The target is a Bro-N domain-containing protein from Bacillota.

Target sequence: MFLAKDVAEWIENSNVSQMLNVIDEDEKALYTMYRVDGSTYKQWFLTEDGLYEVLMQSRKPIAKQFKKEVKTILKGGYL

Starting minibinder: SSSKAMMIRIARIFYHALKRLAKKYGAKFFERALSKLERIINGEVSSKLISQAIKAVRKALDEASDAEEAKKKLLN

Co-folded model of the target and the binder:
């Protein structure tokens, strides 16, 4: 799981809500976080699949092919 | 697991995927993106380089897509 605000910073997207709006429910999660004083707040996290979808926000066919190649490498265990 | 190890893993996966696309759509579109990813793979992990690499990947995919679209228009 990846903190959504960190991913948004990487791609210089100041609108985390807009970034997440197009991500499927099974690719993101809302978790409770704790401040130093013990108070709580909620933060969005991305799954690995959600991370790749955010990084590849284009729906152009070549971006879809790139995503398919990424999944092939992950399935093949090349790491 | 550490943030550095995860960024290197992402960079390696993207690198191999882009190499496959470079063979199909033209290596020139992907040269900058591949170069930046290779630096991350070799251990140069910083927020600035990561941001630049992601932007370069997006730009490469868009430029390759635009070139393919322009090619289709010339054939029609």
């Amino acid at each position: 799981m990846f903190l959504a605000k960190d991913v948004a910073e990487w791609i210089e997207n100041s609108n985390v809500s807009q970034m997440l709006n197009v991500i499927d429910e099974d690719e993101k999660a809302l978790y409770t976080m704790y401040r130093v004083d013990g108070s709580t707040y909620k933060q969005w996290f991305l799954t690995e699949d959600g991370l790749y979808e955010v990084l590849m926000q284009s729906r152009k066919p070549i971006a879809k092919q790139f995503k398919k190649e990424v999944k092939t490498i992950l399935k093949g265990g090349y790491l | 697991s550490s943030s550095k190890a995860m960024m290197i893993r992402i960079a390696r996966i993207f690198y191999h995927a882009l190499k496959r696309l470079a063979k199909k759509y033209g290596a020139k579109f992907f040269e900058r993106a591949l170069s930046k990813l290779e630096r991350i793979i070799n251990g140069e992990v910083s927020s600035k380089l990561i941001s630049q690499a992601i932007k370069a990947v997006r730009k490469a995919l868009d430029e390759a897509s635009d070139a393919e679209e322009a090619k289709k228009k010339l054939l029609n």

All structures and binding effects described here are computed predictions, not measurements.

Applied to the starting design, Ile13Val with Ser65Asp is predicted to favor binding. In helix 1, the smaller Val13 keeps the hydrophobic contacts with target Val70, Ile73, Leu74 and Leu79. In helix 3, Asp65 adds hydrogen bonds to the backbone of target Ile62 and Ala63. A carboxylate suits the exposed amides at the start of a helix, which may explain the gain. This variant becomes the template, the best design so far and the basis for further mutations.

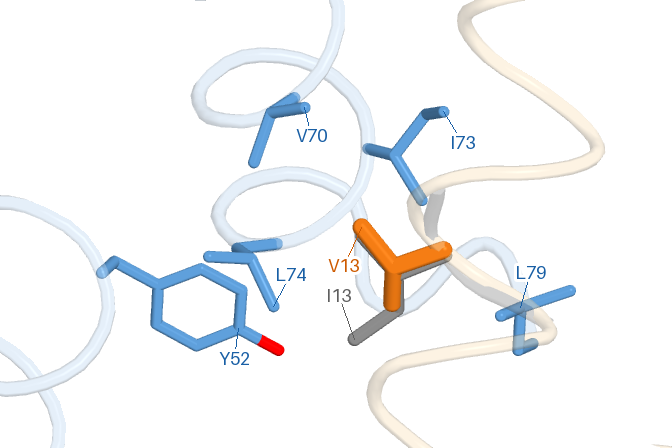
Ile13Val among target Tyr52, Val70, Ile73, Leu74 and Leu79, with the old side chain gray, the new one orange and target residues blue. These views use one predicted model apiece and draw its polar contacts as dashes; the text counts only contacts that most of the models share.

For the variant with Ile10Met, Leu18Met and Asp66Glu, the predicted strength of binding persists. In helix 1, Met10 keeps target Tyr52 but loses Leu51, and Met18 meets target Phe66 as leucine does. Glu66 gives up a salt bridge to target Lys60, which therefore seems dispensable. The template stays.

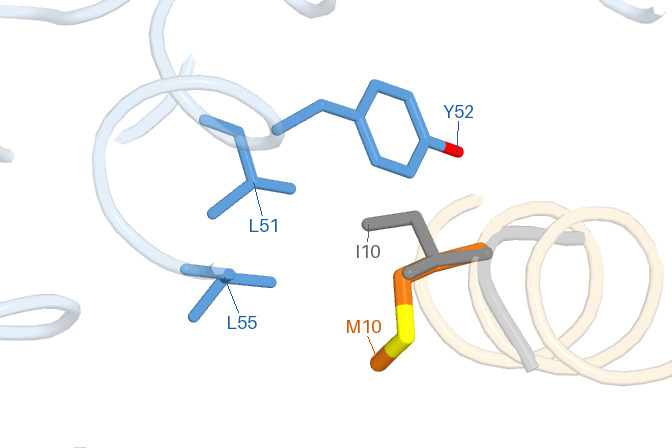
Ile10Met near target Leu51, Tyr52 and Leu55.

With Arg9His and Ala64Gly, affinity is estimated to be far lower than the template's, and the binder cannot be placed reliably. Histidine is too short and too weakly charged to be a likely substitute in Arg9's salt bridge with target Glu48. Glycine removes the methyl group that meets target Ile62 and may loosen helix 3. Either could be responsible.

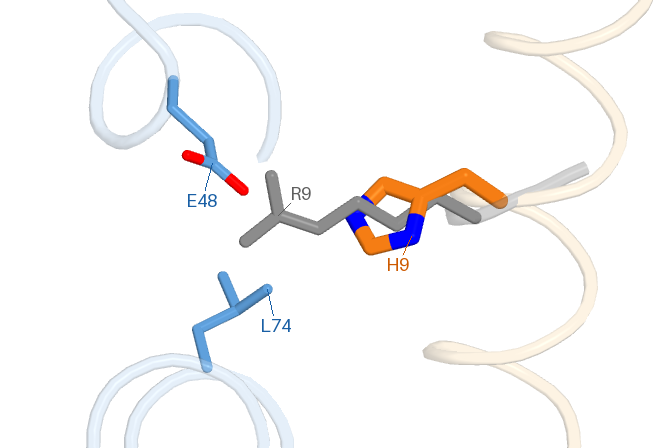
Arg9His with target Glu48 and Leu74.

Ser3Glu probably leaves the binder holding the target just as tightly. Ser3, near the start of helix 1, has no stable contact, and glutamate only grazes target Met1. The template is unchanged.

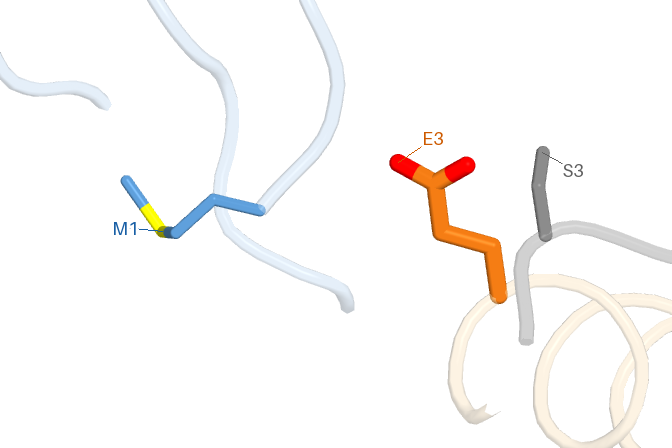
Ser3Glu beside target Met1.

Together, Ser3Glu, Met6Asp and Ile10Val are predicted to be beneficial for binding. The binder's Asp6 keeps target Phe2 but loses Glu48. Val10 keeps target Tyr52 but loses Leu51, and Val13 now reaches Tyr52 too. Glu3 lies near the target's like-charged Asp6, so the contacts offer no simple explanation, though smaller side chains may let helix 1 settle better. All three mutations enter the template.

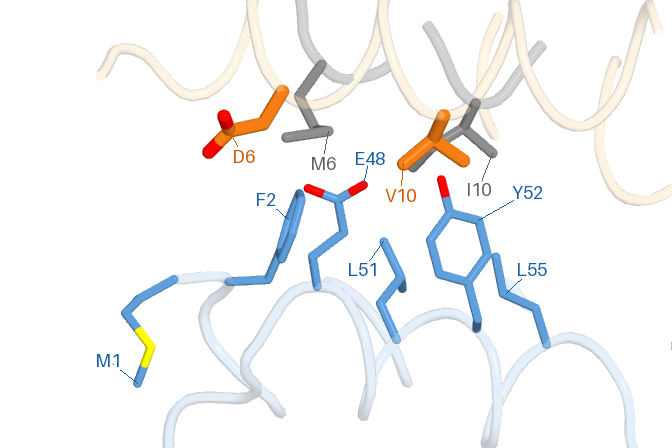
Ile10Val and Met6Asp with target Met1, Phe2, Glu48, Leu51, Tyr52 and Leu55.

Comparing Ser51Thr plus Ile54Ser with the template, the predicted advantage lies heavily with the template, and the variant's placement is uncertain. In helix 3, Ser51 only brushes target Trp10, while Ile54 rests against target Trp10 and Leu55. A small polar serine would leave that hydrophobic surface poorly covered, making Ile54Ser the likelier cause.

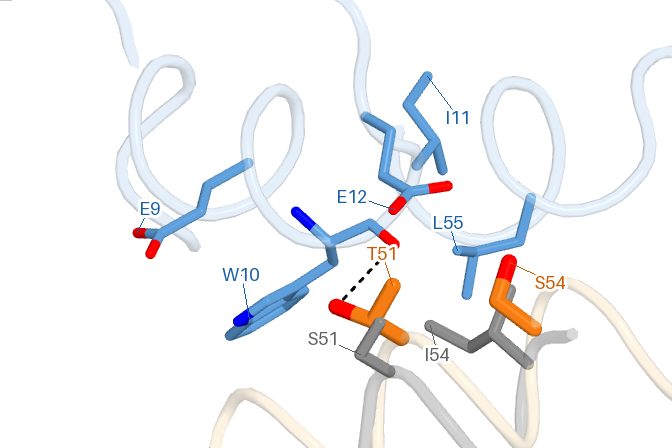
Ser51Thr and Ile54Ser near target Trp10, Ile11 and Leu55.

Applied to the template, Asp6Met with Asp65Thr strongly disfavors binding in the prediction, and no reliable complex emerges. Methionine at position 6, next to target Phe2, is tolerated in earlier designs. Suspicion therefore falls on Thr65, which lacks the carboxylate that bonds to the backbone of target Ile62 and Ala63.

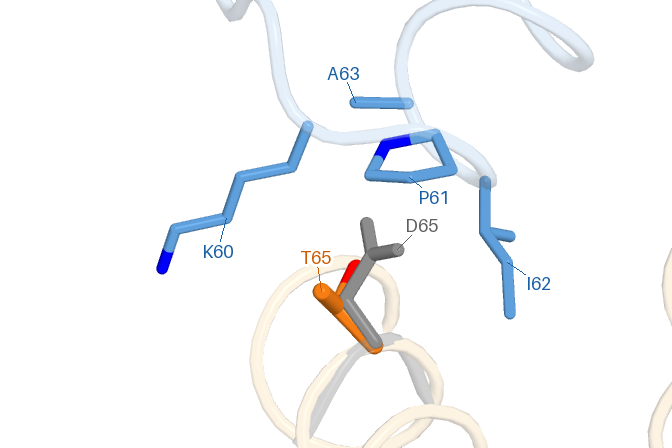
Asp65Thr, laid onto the template's pose, with target Lys60, Pro61, Ile62 and Ala63.

For the His16Arg and Tyr25His variant, computed binding strength holds steady. Arg16 lies against target Ile73, which histidine only skims. His25 keeps tyrosine's contact with target Ile62 and adds a hydrogen bond to Gln65, while the binder's Glu68 loses Ile62. These helix 1 changes bring no net gain and are not kept.

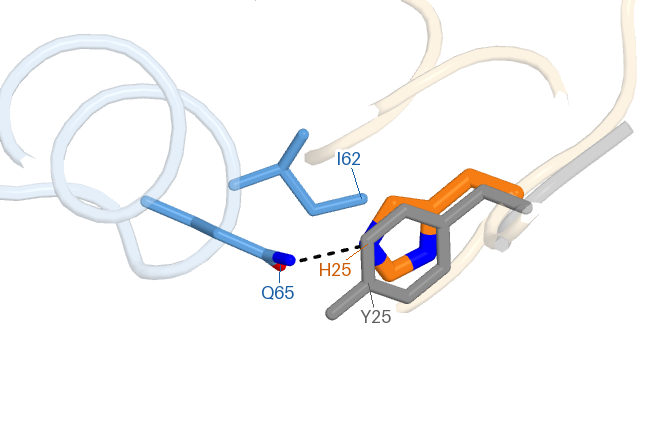
Tyr25His with target Ile62 and Gln65.

The Phe14Leu variant's affinity is estimated to be higher than the template's. Phe14, midway along helix 1, touches target Tyr52, Leu55, Met56, Phe66 and Val70. Leucine keeps only Tyr52 and Phe66, but the binder's Val10 gains target Phe2 and Glu48. The ring may be too bulky for this hydrophobic site, with leucine letting the helix seat better. Leu14 joins the template.

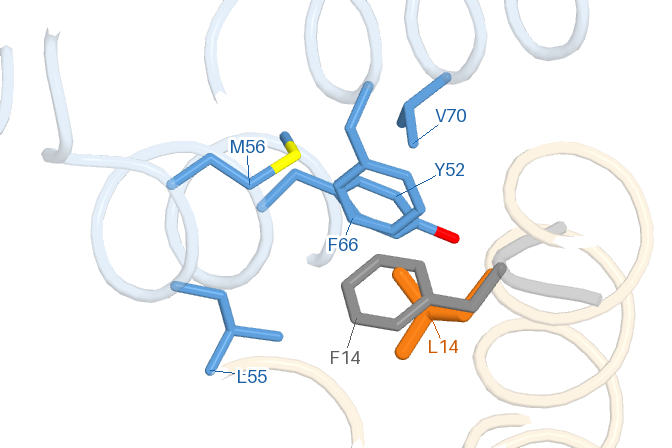
Phe14Leu among target Tyr52, Leu55, Met56, Phe66 and Val70.

Arg9Leu, Val57Ile and Leu61Ser probably leave the binder holding the target far less tightly, and its position cannot be modelled with confidence. Leu9 cannot form the salt bridge to target Glu48. In helix 3, Val57 and Leu61 both cover target Phe66, where isoleucine adds bulk and serine removes hydrophobic surface. The effects cannot be separated.

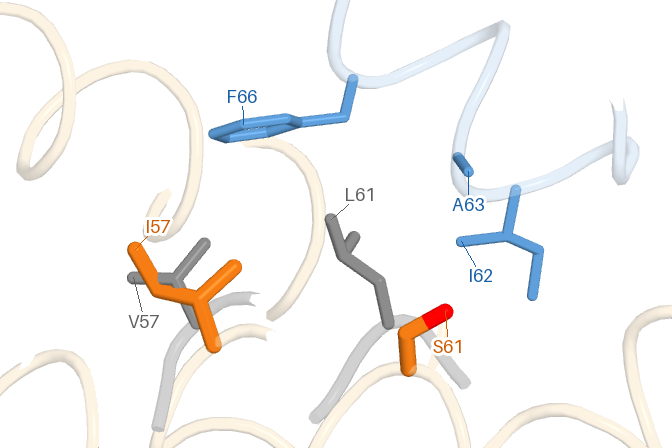
Leu61Ser and Val57Ile, laid onto the template's pose, with target Ile62, Ala63 and Phe66.

Gln52Glu is predicted to be detrimental to binding. Neither side chain at this helix 3 position makes a lasting contact with the target, so contacts do not explain the loss. Longer-range repulsion from the added negative charge is one possibility.

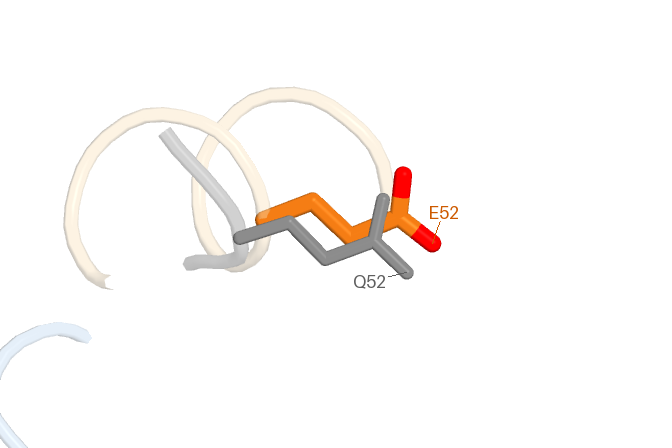
Gln52Glu, with no target residue close enough to draw.

Setting His16Tyr, Tyr25Glu and Ala64Ser against the template gives the template a large predicted advantage. Tyr16 adds target Ile73 to histidine's contact with Tyr78, but Glu25 and Ser64 retain little contact with target Ile62. The binder's Glu68 also loses Ile62, and Asp65 loses its bond to target Ala63. Replacing a ring and a methyl group with polar side chains plausibly weakens the hold on this hydrophobic residue.

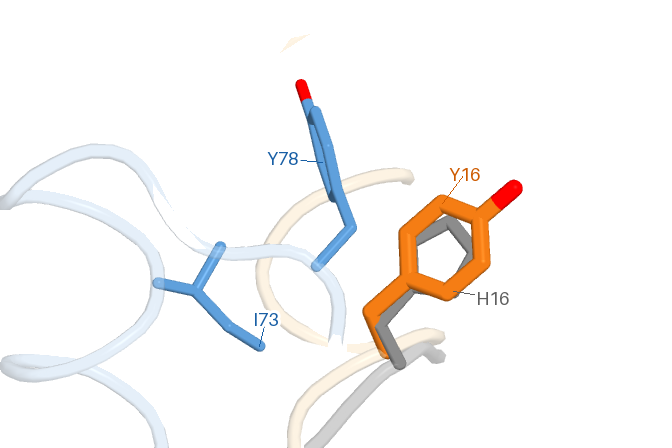
His16Tyr with target Ile73 and Tyr78.

The combination of His16Glu, Leu34Ile and Arg58Ala is computed to disfavor binding. Glu16 trades target Tyr78 for Ile73, and position 34, in helix 2, stays clear of the target. Arg58 in helix 3 touches target Ile11 and hydrogen-bonds to its backbone, while alanine does neither, which may account for the loss.

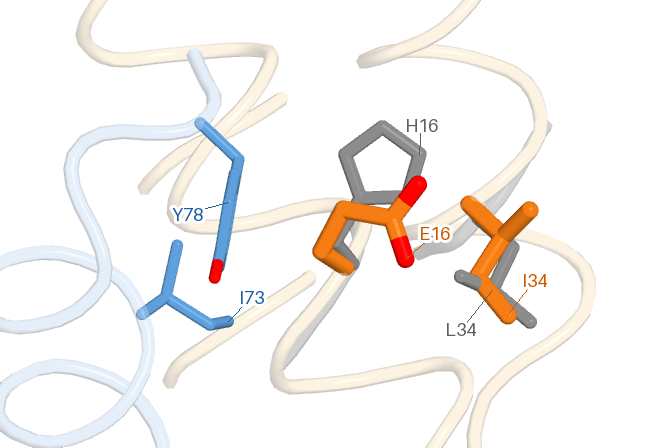
His16Glu and Leu34Ile, with target Ile73 and Tyr78.

For the Asp65Met variant, predicted binding strength shrinks sharply. Methionine still touches target Lys60, Pro61 and Ile62, but makes no hydrogen bonds to the backbone of Ile62 and Ala63. The binder's Ala64 and Glu68 lose Ile62 as well. This single mutation supports the idea that the site needs aspartate's hydrogen bonds, for which hydrophobic contact is a poor substitute.

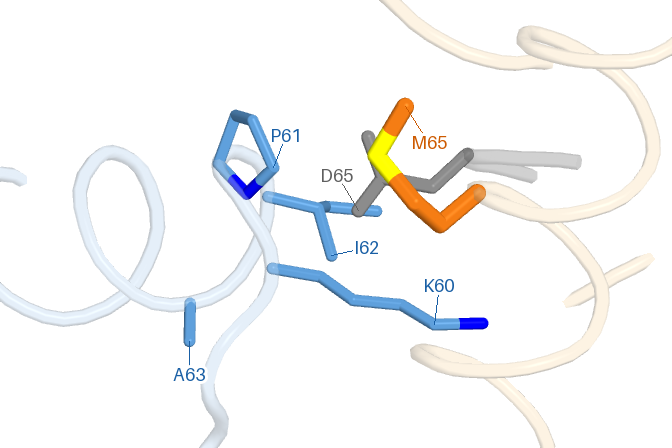
Asp65Met with target Lys60, Pro61, Ile62 and Ala63.

With Met7Phe, His16Glu and Leu34Ile, estimated affinity exceeds the template's. In helix 1, Met7 touches only target Trp10, whereas Phe7 also reaches Phe2 and Leu51, an aromatic and aliphatic cluster suited to a ring. Glu3 gains target Phe2 and a hydrogen bond to the Leu3 backbone. Glu16 again shifts to target Ile73, and Ile34 makes no contact. Because those two mutations also accompany Arg58Ala, the comparison points to Phe7 for this gain and Ala58 for that loss, without isolating either. All three mutations are carried forward.

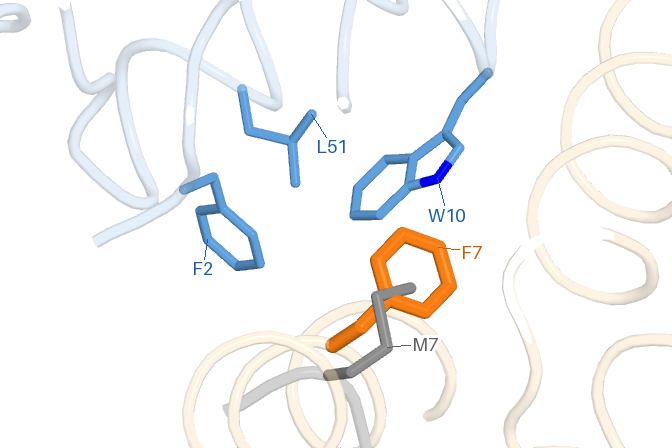
Met7Phe with target Phe2, Trp10 and Leu51.

Val10Ile, Leu14Phe and Leu21Ile probably leave the binder attached much less tightly. Ile10 gains target Phe2 but loses Glu48 and Leu51, Phe14 regains its broader contacts, and Ile21 loses target Ile62. Glu3 loses target Phe2 and Leu3. The result fits the earlier preference for leucine at position 14, and suggests that restored bulk unseats helix 1.

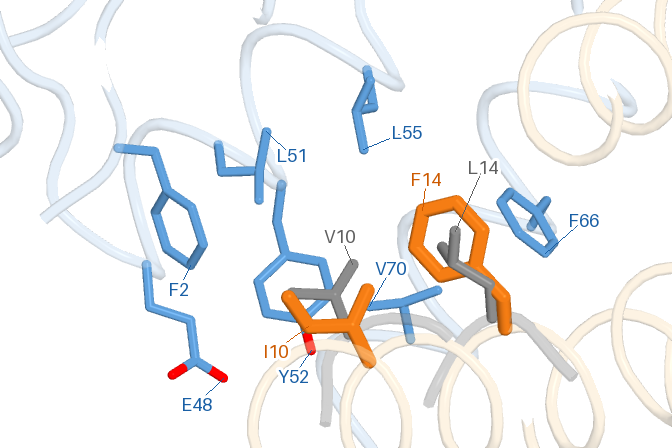
Leu14Phe and Val10Ile with target Phe2, Glu48, Leu51, Tyr52, Leu55, Phe66 and Val70.

Ser46Thr with Ala60Gly is predicted to be very detrimental to binding. Neither position 46, in a loop, nor position 60, in helix 3, contacts the target steadily before or after, although the distant Glu3 loses target Phe2 and Leu3. Any effect appears indirect, perhaps through glycine destabilizing the helix.

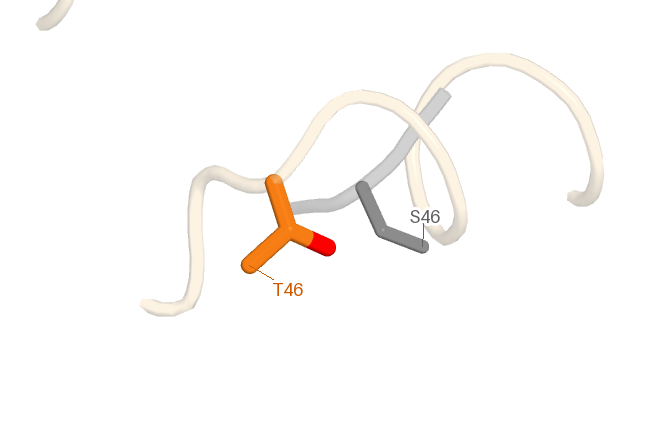
Ser46Thr, with no target residue within drawing range.

Between Ala60Gly plus Glu63Asp and the template, the prediction favors the template by a wide margin. Both helix 3 positions remain without target contacts, and Glu3 again loses target Phe2 and Leu3. Glycine and aspartate form helices less readily than the residues they replace. Gly60 is common to this variant and the previous one, making it a suspect, though it is never tested alone.

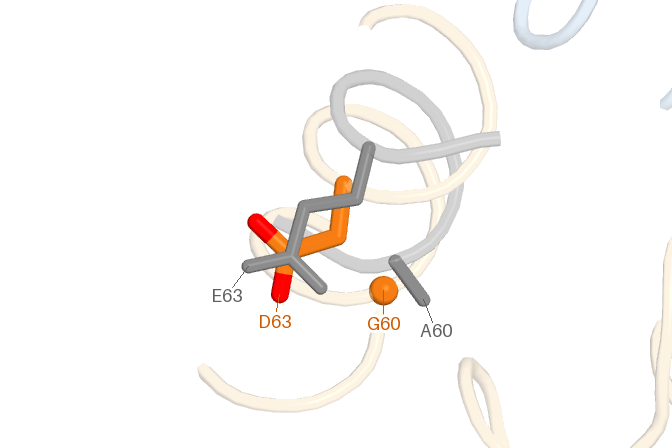
Ala60Gly and Glu63Asp, with no target residue near enough to show.

The best design overall carries Ser3Glu, Met6Asp, Met7Phe, Ile10Val, Ile13Val, Phe14Leu, His16Glu, Leu34Ile and Ser65Asp. It is predicted to bind far better than the starting design, with a confidently modelled interface.

Final sequence: SSEKADFIRVARVLYEALKRLAKKYGAKFFERAISKLERIINGEVSSKLISQAIKAVRKALDEADDAEEAKKKLLN

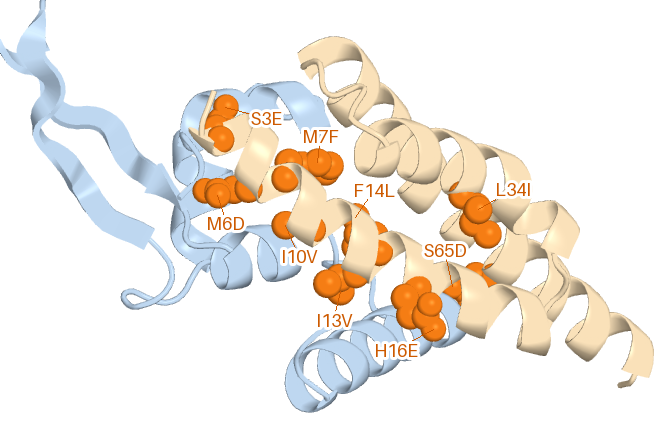
The final complex, with the target pale blue, the binder pale orange and side chains that differ from the start as orange spheres.

The predictions favor a binder that covers this target's hydrophobic face with helices 1 and 3, using side chains of moderate size at the center. Binder Val10, Val13 and Leu14 surround target Tyr52, while Leu14, Ala17, Leu18, Leu21, Val57 and Leu61 cover target Phe66. An aromatic ring appears to suit position 7, beside target Phe2 and Trp10, and Ile54 also covers Trp10. Target Ile62 seems to want nonpolar contact from Ala64 and a ring at position 25.

Among polar contacts, the best supported is binder Asp65 bonding to the backbone of target Ile62 and Ala63. Arg9, paired with target Glu48, and Arg58, which reaches the target backbone, also look worth keeping, while position 16 tolerates either charge. The predictions disfavor phenylalanine at position 14, glutamate at 52 and methionine at 65. Less certainly, they disfavor serine at 54 or 61 and glycine within helix 3.